Q: The target is the Roadblock/LAMTOR2 domain-containing protein from Methylovulum psychrotolerans, and the binder is a 94-residue minibinder.
Target sequence: MENSVDTLPPTLDDGIKCSAITSTDGLVLAHTVSGATLDEDFLGAMGAALFAFGSKSIANLVGGKMKDIVVEGEQGFVKVTILNDKLLMVTVAEPLKLEN
Starting binder, the first reference: MTELEREMLEVKEELEPLLEEVAEVAEEYGIEPGSESGEKLERARGDVLAGLGAYIVALEDIENPEAKRKFKRVMLMQVERARELLREVREANA

Predicted structure:
Amino acid sequence: MENSVDTLPPTLDDGIKCSAITSTDGLVLAHTVSGATLDEDFLGAMGAALFAFGSKSIANLVGGKMKDIVVEGEQGFVKVTILNDKLLMVTVAEPLKLEN
Amino acid sequence: MTELEREMLEVKEELEPLLEEVAEVAEEYGIEPGSESGEKLERARGDVLAGLGAYIVALEDIENPEAKRKFKRVMLMQVERARELLREVREANA
């Protein structure tokens, strides 16, 4: 389970800041967002947008269906995973702690 | 065009001038990209682009009216965030 990307020691937080299960239209069905720093509708809309553009990109440039899309930033990443033909998982996480 | 789509178009029309305003404010005050004001302008630009992207997706890919209303709310949030950042930059450099 802990492959090379995940072999770095995690903190207590495990790196996941929040996640949501949404429809492919971006309607949030369930989420683990705590606090007031992340708007549920924004998370759902951005997940649906990434799904739409990712799917179009794959279909037009490669062919076939999108499996997931990852946007990596300096402070973490956003991942949208297709759970089935109706549902997405949107995950917001920090990178694992690095040790040198 | 539905009433909801017309309302969303109005928000898009609020967003588009803000994109130009970000560039104009940077030039007017000579704001350097790495400065504190420059970082706020980049955030404002990102907010506007997110709102415009939400508009495109909502019109092309979102049929459910309830979902579209959420997209409109998100677009309005981006307008508000970008305007506040622009106001802050103007005040800091006035």
């Amino acid at each position: 389970m802990e492959n090379s990307v995940d072999t770095l020691p995690p903190t207590l937080d495990d790196g996941i800041k929040c996640s949501a299960i949404t429809s492919t239209d971006g309607l949030v069905l369930a989420h683990t967002v705590s606090g007031a720093t992340l708007d549920e509708d924004f998370l759902g809309a951005m997940g649906a947008a990434l799904f739409a553009f990712g799917s179009k990109s794959i279909a037009n440039l490669v062919g076939g269906k999108m499996k997931d899309i990852v946007v990596e930033g300096e402070q973490g990443f956003v991942k949208v995973t297709i759970l089935n033909d109706k549902l997405l998982m949107v995950t917001v996480a920090e990178p694992l702690k690095l040790e040198n | 065009m539905t009433e909801l789509e017309r309302e969303m178009l109005e928000v898009k029309e609020e967003l588009e001038p803000l994109l130009e305003e970000v560039a104009e404010v940077a030039e007017e005050y000579g704001i350097e990209p790495g400065s504190e004001s420059g970082e706020k302008l980049e955030r404002a630009r990102g907010d506007v682009l997110a709102g415009l992207g939400a508009y495109i997706v909502a019109l092309e890919d979102i049929e459910n009216p309830e979902a579209k209303r959420k997209f409109k709310r998100v677009m309005l949030m981006q307008v508000e965030r970008a305007r506040e950042l622009l106001r802050e930059v103007r005040e800091a450099n006035a």
Every structure and every binding outcome discussed here is computed, not measured. The first mutant is E60R, on the binder's helix 2. How does it fare?

A: It ranks far lower than the reference, which stays unchanged. E60 sits near the target's K56 with only a marginal contact, and R60 has no reliably placed side chain. A likely reason is charge: arginine puts a positive group near a positive lysine, where glutamate offered a negative one.

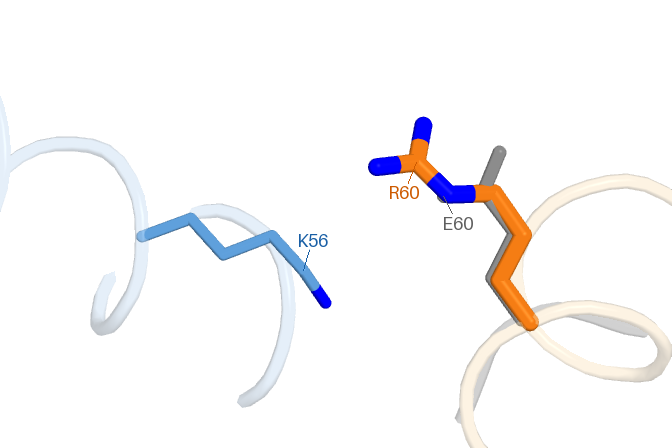
E60R, with the old side chain in gray, the new one in orange and the target's K56 in blue. Here and below, any dashes link polar atoms that lie close in one sampled model; the text goes by what most predictions agree on, which may be fewer bonds.

Q: Next is Q78L, on helix 3 of the binder. What does this substitution do?

A: It is predicted to improve binding, so the mutant becomes the reference. Both side chains pack against the target's F42, so the contact partner doesn't change. What changes is polarity: leucine is probably the better match for an aromatic ring because it has no polar group to bury there.

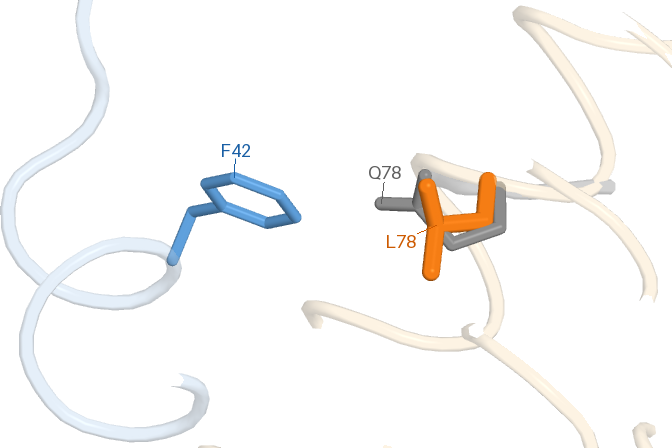
Q78L beside the target's F42.

Q: With L78 in place, A54L changes a helix 2 residue. Does the larger side chain help or hurt?

A: The mutant ranks higher and is carried forward as the reference. A54 has no steady contact with the target, whereas L54 packs on the target's A45 and M46. The gain plausibly comes from that added nonpolar contact.

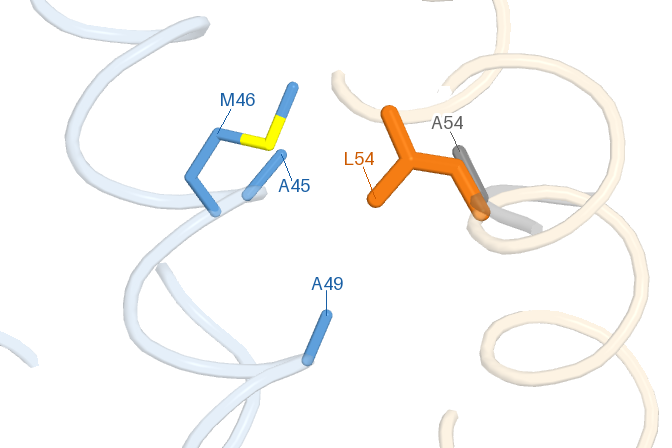
A54L, with the target's A45, M46 and A49.

Q: A67I also enlarges a nonpolar side chain, this time on helix 3. What is the outcome?

A: A predicted loss, so A67 stays. Alanine and isoleucine both pack on the target's D25 and L27, but contacts elsewhere shift. The binder's D61 no longer packs on A52, E66 loses L27 and F71 loses A48, while R73 gains packing on D41. The extra bulk may be more than this spot accommodates without disturbing its neighbours.

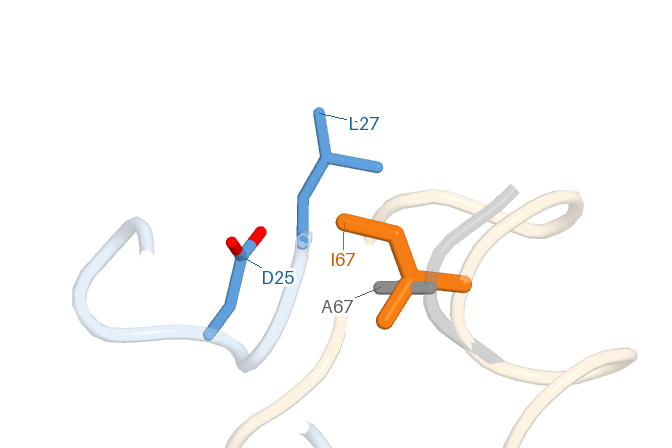
A67I, with the target's D25 and L27.

Q: F71Q replaces an aromatic residue on helix 3 with a polar one. How does it compare with the reference?

A: It ranks lower, and F71 is kept. The phenylalanine packs on the target's A45 and A48; glutamine keeps A45 but loses A48. Swapping a large nonpolar ring for a polar chain probably weakens the match to these two alanines.

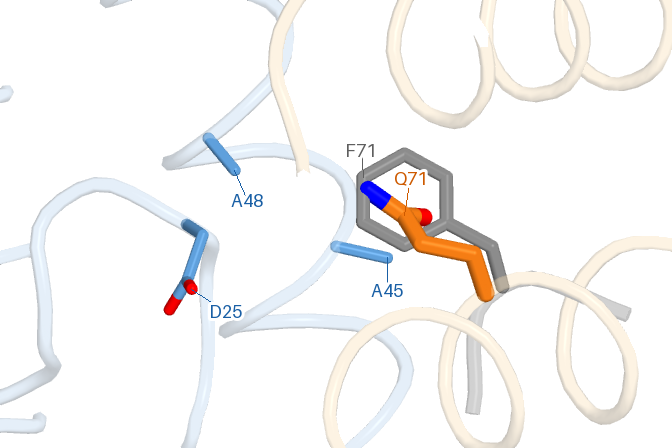
F71Q, with the target's D25, A45 and A48.

Q: Now position 54 again, with L54Y putting an aromatic ring on helix 2. What happens?

A: Binding is predicted to be strongly impaired, and L54 remains. Y54 actually touches more of the target, packing on F42 and A49 as well as A45 and M46. In exchange, the binder's M77 loses D39 and L78 loses F42. The bulkier ring may gain its own contacts at the expense of others, so a longer contact list at one position doesn't guarantee a better design.

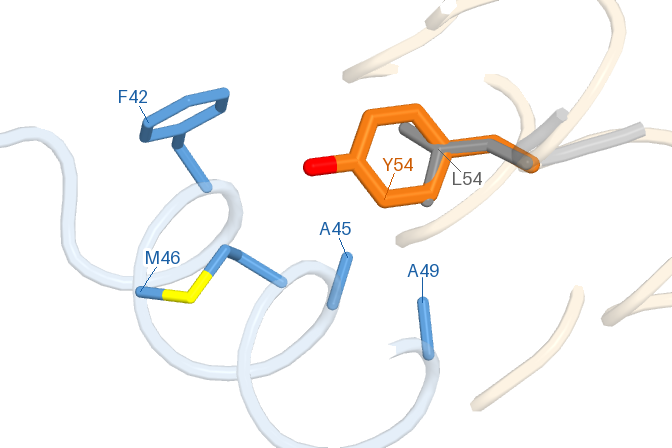
L54Y, with the target's F42, A45, M46 and A49.

Q: F71Y keeps the ring on helix 3 and adds a hydroxyl. Is that a small change in effect too?

A: No, it is a large predicted loss, and the reference stands. Y71 still packs on the target's A45 and its side chain hydrogen-bonds to that residue's backbone, but the packing on A48 is gone. The new bond evidently doesn't compensate; the added polar group may simply suit this nonpolar patch poorly.

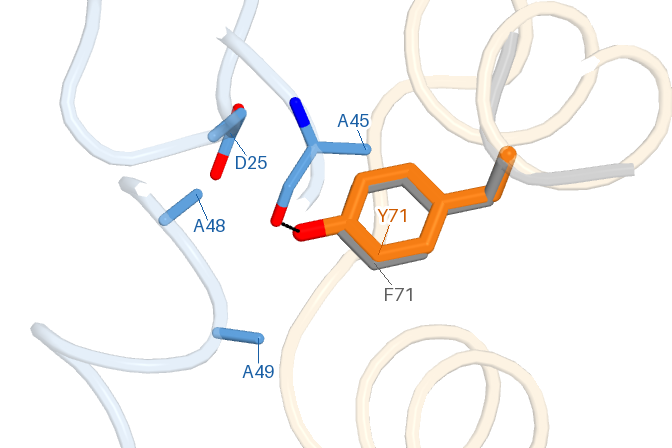
F71Y, with the target's D25, A45, A48 and A49.

Q: F71L stays nonpolar but gives up the ring. Where does it rank?

A: Far below the reference, so F71 is retained. L71 packs on the target's A45 but not A48. Elsewhere, the binder's V57 gains packing on A52 and R73 gains it on D41, without rescuing the design. Leucine's smaller size is a plausible cause, though the contacts don't show why this mutant ranks below the one with glutamine here.

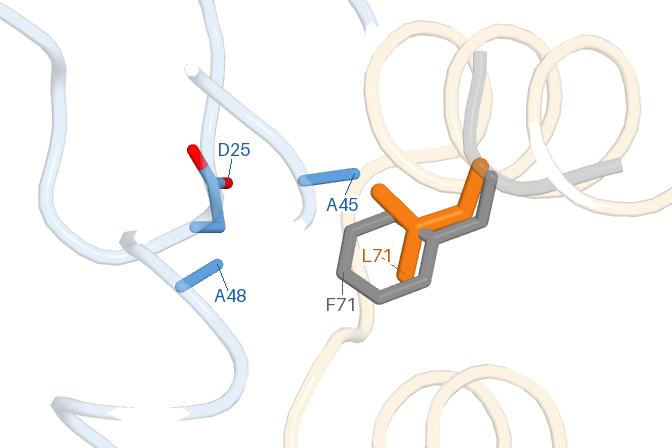
F71L, with the target's D25, A45 and A48.

Q: L54Q/R73S changes helix 2 and helix 3 together. What is the combined effect?

A: The double mutant ranks far lower, and neither substitution is kept. L54 packs on the target's A45 and M46, while R73 forms salt bridges with D39 and D41. Neither replacement side chain is placed with confidence. The pair removes both a nonpolar contact and a positive charge facing two acids, but the result can't be divided between them.

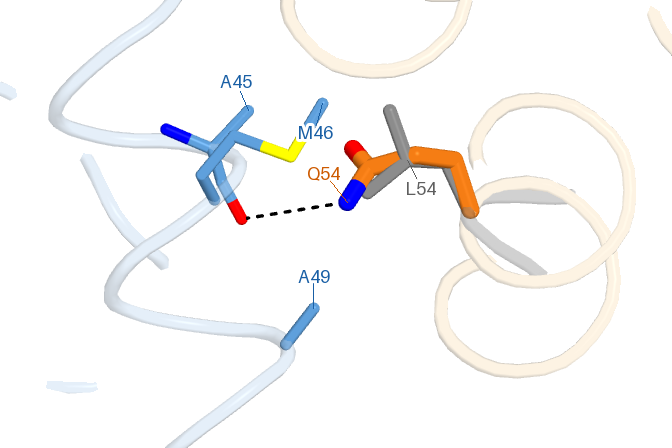
L54Q from the double mutant, with the target's A45, M46 and A49.

Q: D61E/K70R keeps the charge at both positions, at the end of helix 2 and on helix 3. Does the reference change?

A: It doesn't; the mutant is predicted to impair binding. Yet both salt bridges survive, E61 with the target's K56 and R70 with D41. E61 also packs on K56 as well as A52, and the binder's M77 gains packing on F42. These contacts don't explain the loss, and the pairing leaves open which substitution is responsible.

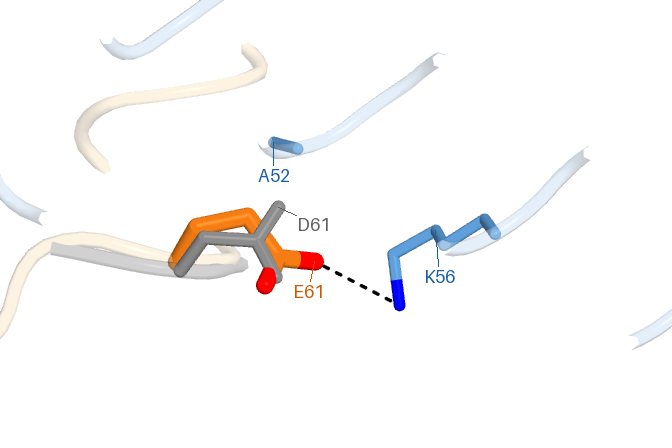
D61E from the double mutant, with the target's A52 and K56.

Q: F71N places a short polar side chain on helix 3. How does it do?

A: It is another large predicted loss, so the phenylalanine stays. N71 makes only a faint contact with the target's A45 and none with A48. The binder's M77 gains packing on F42, which isn't enough. Asparagine is both smaller and more polar than phenylalanine, and either property could account for the lost packing.

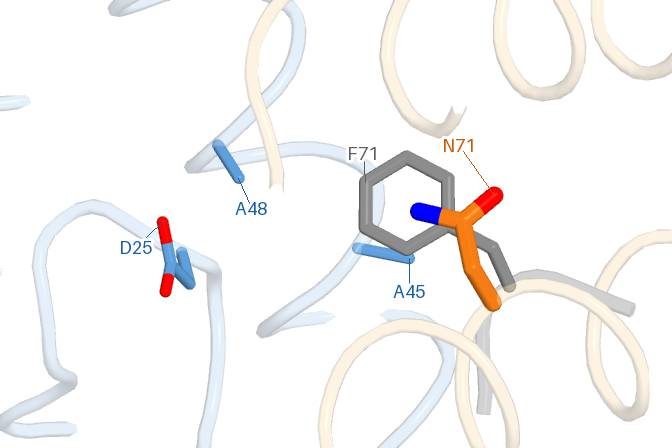
F71N, with the target's D25, A45 and A48.

Q: I56E/L59I alters two more helix 2 residues. What does the pair do?

A: It is predicted to improve binding, and both substitutions enter the reference. None of the four side chains, old or new, has a steady contact with the target, so the interface doesn't explain the gain. An indirect effect within the binder is possible, but it isn't shown, and the credit can't be assigned to either residue.

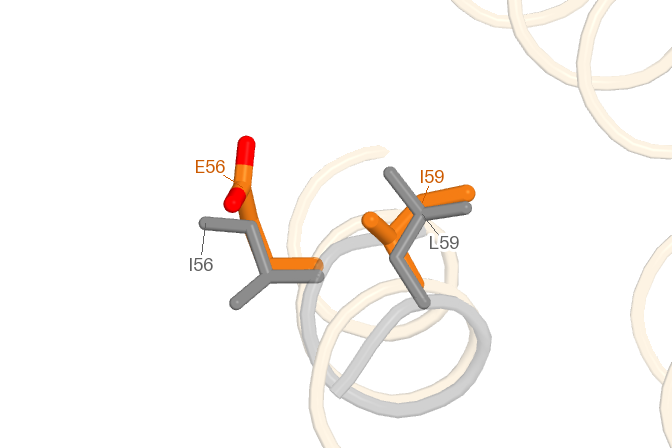
I56E and L59I, with no target residue close enough to be drawn.

Q: A67H revisits helix 3 with a larger, polar ring. What follows?

A: The mutant ranks far lower, leaving A67 in the reference. Alanine packs on the target's D25 and L27, while H67 has no dependable placement. Histidine's size probably works against it here, as its polarity may beside L27.

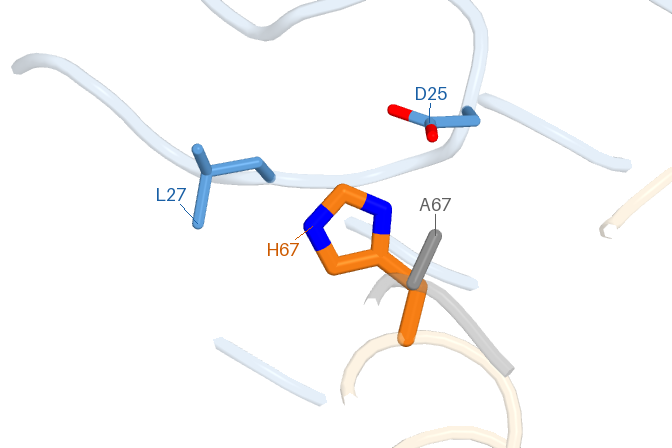
A67H, with the target's D25 and L27.

Q: P17V is on helix 1. Does it move the ranking?

A: Hardly at all: it ranks about level with the reference, which is left as it was. Neither P17 nor V17 has a steady contact with the target, which fits the neutral result.

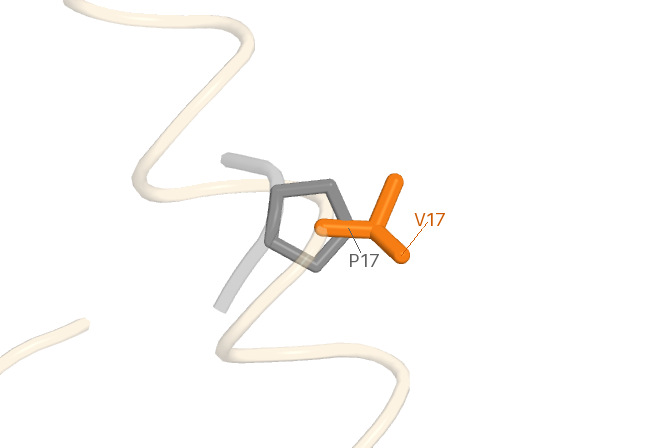
P17V, with no target residue close enough to be drawn.

Q: K70Q removes a positive charge from helix 3. What is the consequence?

A: A predicted loss, and K70 is kept. Lysine packs on the target's D41 and forms a salt bridge with it. Q70 still packs there, and its side chain gains a hydrogen bond to the backbone of G26, but the salt bridge is gone. The binder's R73 also loses its salt bridge with D39. Giving up a positive charge beside an acid is the likely cost.

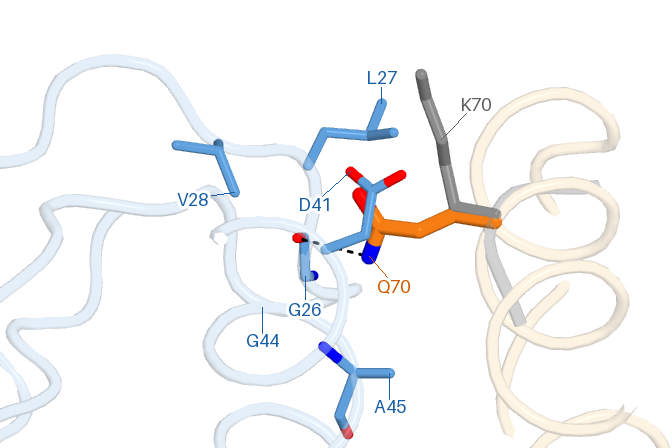
K70Q, with the target's G26, L27, V28, D41, G44 and A45.

Q: I62K/E66D changes a loop residue and a helix 3 residue. How does the pair rank?

A: Far lower, so both original residues stay. I62 packs on the target's D25 and E66 on L27; neither K62 nor D66 is confidently placed. Lysine's charge might have been expected to suit D25, but any such benefit doesn't show. The two effects can't be separated.

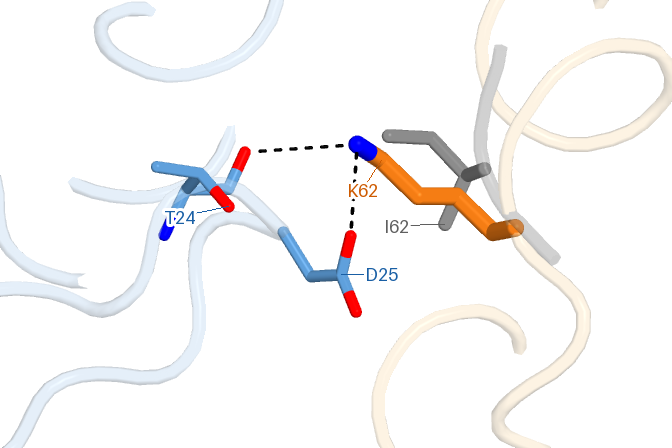
I62K from the double mutant, with the target's T24 and D25.

Q: E60D/L78E shortens an acid on helix 2 and puts a new one on helix 3. What is the verdict?

A: The mutant ranks lower, and the reference is unchanged. There, E60 forms a salt bridge with the target's K56 and L78 packs on F42. D60 scarcely reaches K56, and E78 has only slight contact with F42 and M46. The binder's D61 loses A52, though V57 gains F53 and K70 gains L27. A shorter acid and a charge beside an aromatic ring could each contribute; the pair doesn't say how much.

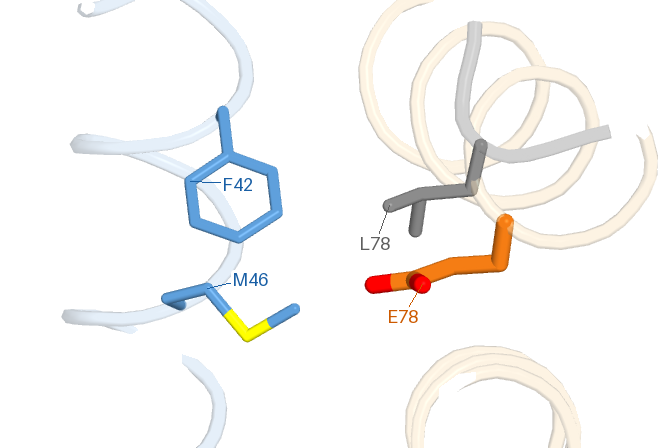
L78E from the double mutant, with the target's F42 and M46.

Q: R73Y swaps a charged residue on helix 3 for an aromatic one. Better or worse?

A: Neither; it ranks about the same, and R73 is retained. Arginine's salt bridges with the target's D39 and D41 give way to a hydrogen bond to D39 and packing on D41. Tyrosine can both bond and pack, which may offset the lost charge.

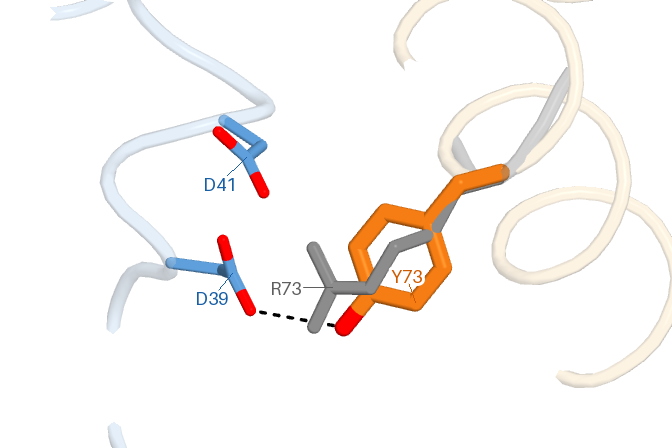
R73Y, with the target's D39 and D41.

Q: Last, E84R reverses a charge further along helix 3. Does it matter?

A: Not noticeably: the mutant ranks level with the reference, and E84 stays. Neither side chain has a steady contact with the target, consistent with a neutral result.

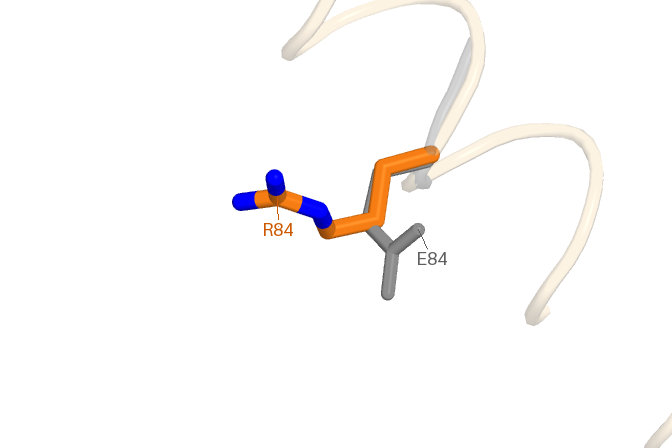
E84R, with no target residue close enough to be drawn.

Q: Which design is the overall best?

A: It is the start plus Q78L, A54L and I56E/L59I, and it ranks far higher than the start.
Final binder: MTELEREMLEVKEELEPLLEEVAEVAEEYGIEPGSESGEKLERARGDVLAGLGLYEVAIEDIENPEAKRKFKRVMLMLVERARELLREVREANA

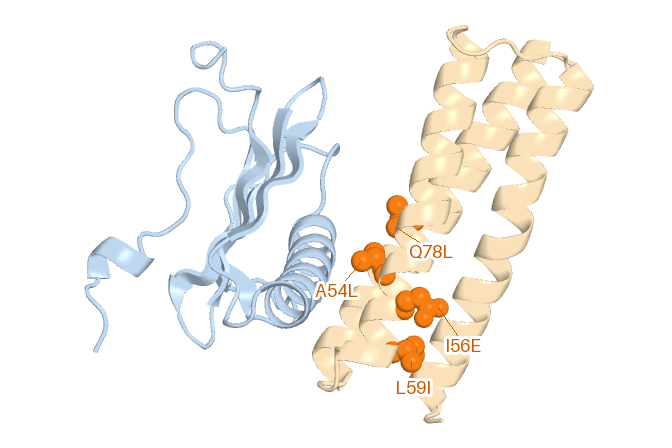
The whole final complex, with the target in pale blue, the binder in pale orange and the side chains that differ from the start as orange spheres.

Q: What, then, does this target want from a binder?

A: The predictions favor a nonpolar centre flanked by matched charges. At the centre, F71 faces the target's A45 and A48, and all four replacements tried there rank lower, so keep the phenylalanine. Leucine is favored at 54, against A45 and M46, over both alanine and tyrosine. It also beats glutamine at 78, beside F42; glutamate there fared worse, but only alongside E60D. Position 67, near D25 and L27, favors small alanine over isoleucine or histidine.

Around that centre, the target's K56 favors acids: avoid arginine at 60, and keep D61, whose only substitution was tested in a pair. Near D41, lysine at 70 is favored over glutamine, while arginine there is unresolved. Position 73 tolerates arginine or tyrosine, facing D39 and D41. I62 and E66 are best left alone, though only their joint replacement was tested. E56 and I59 are worth keeping as a pair, for reasons the contacts don't reveal. Above all, avoid bulk or polarity that costs neighbouring contacts, even when it adds new ones.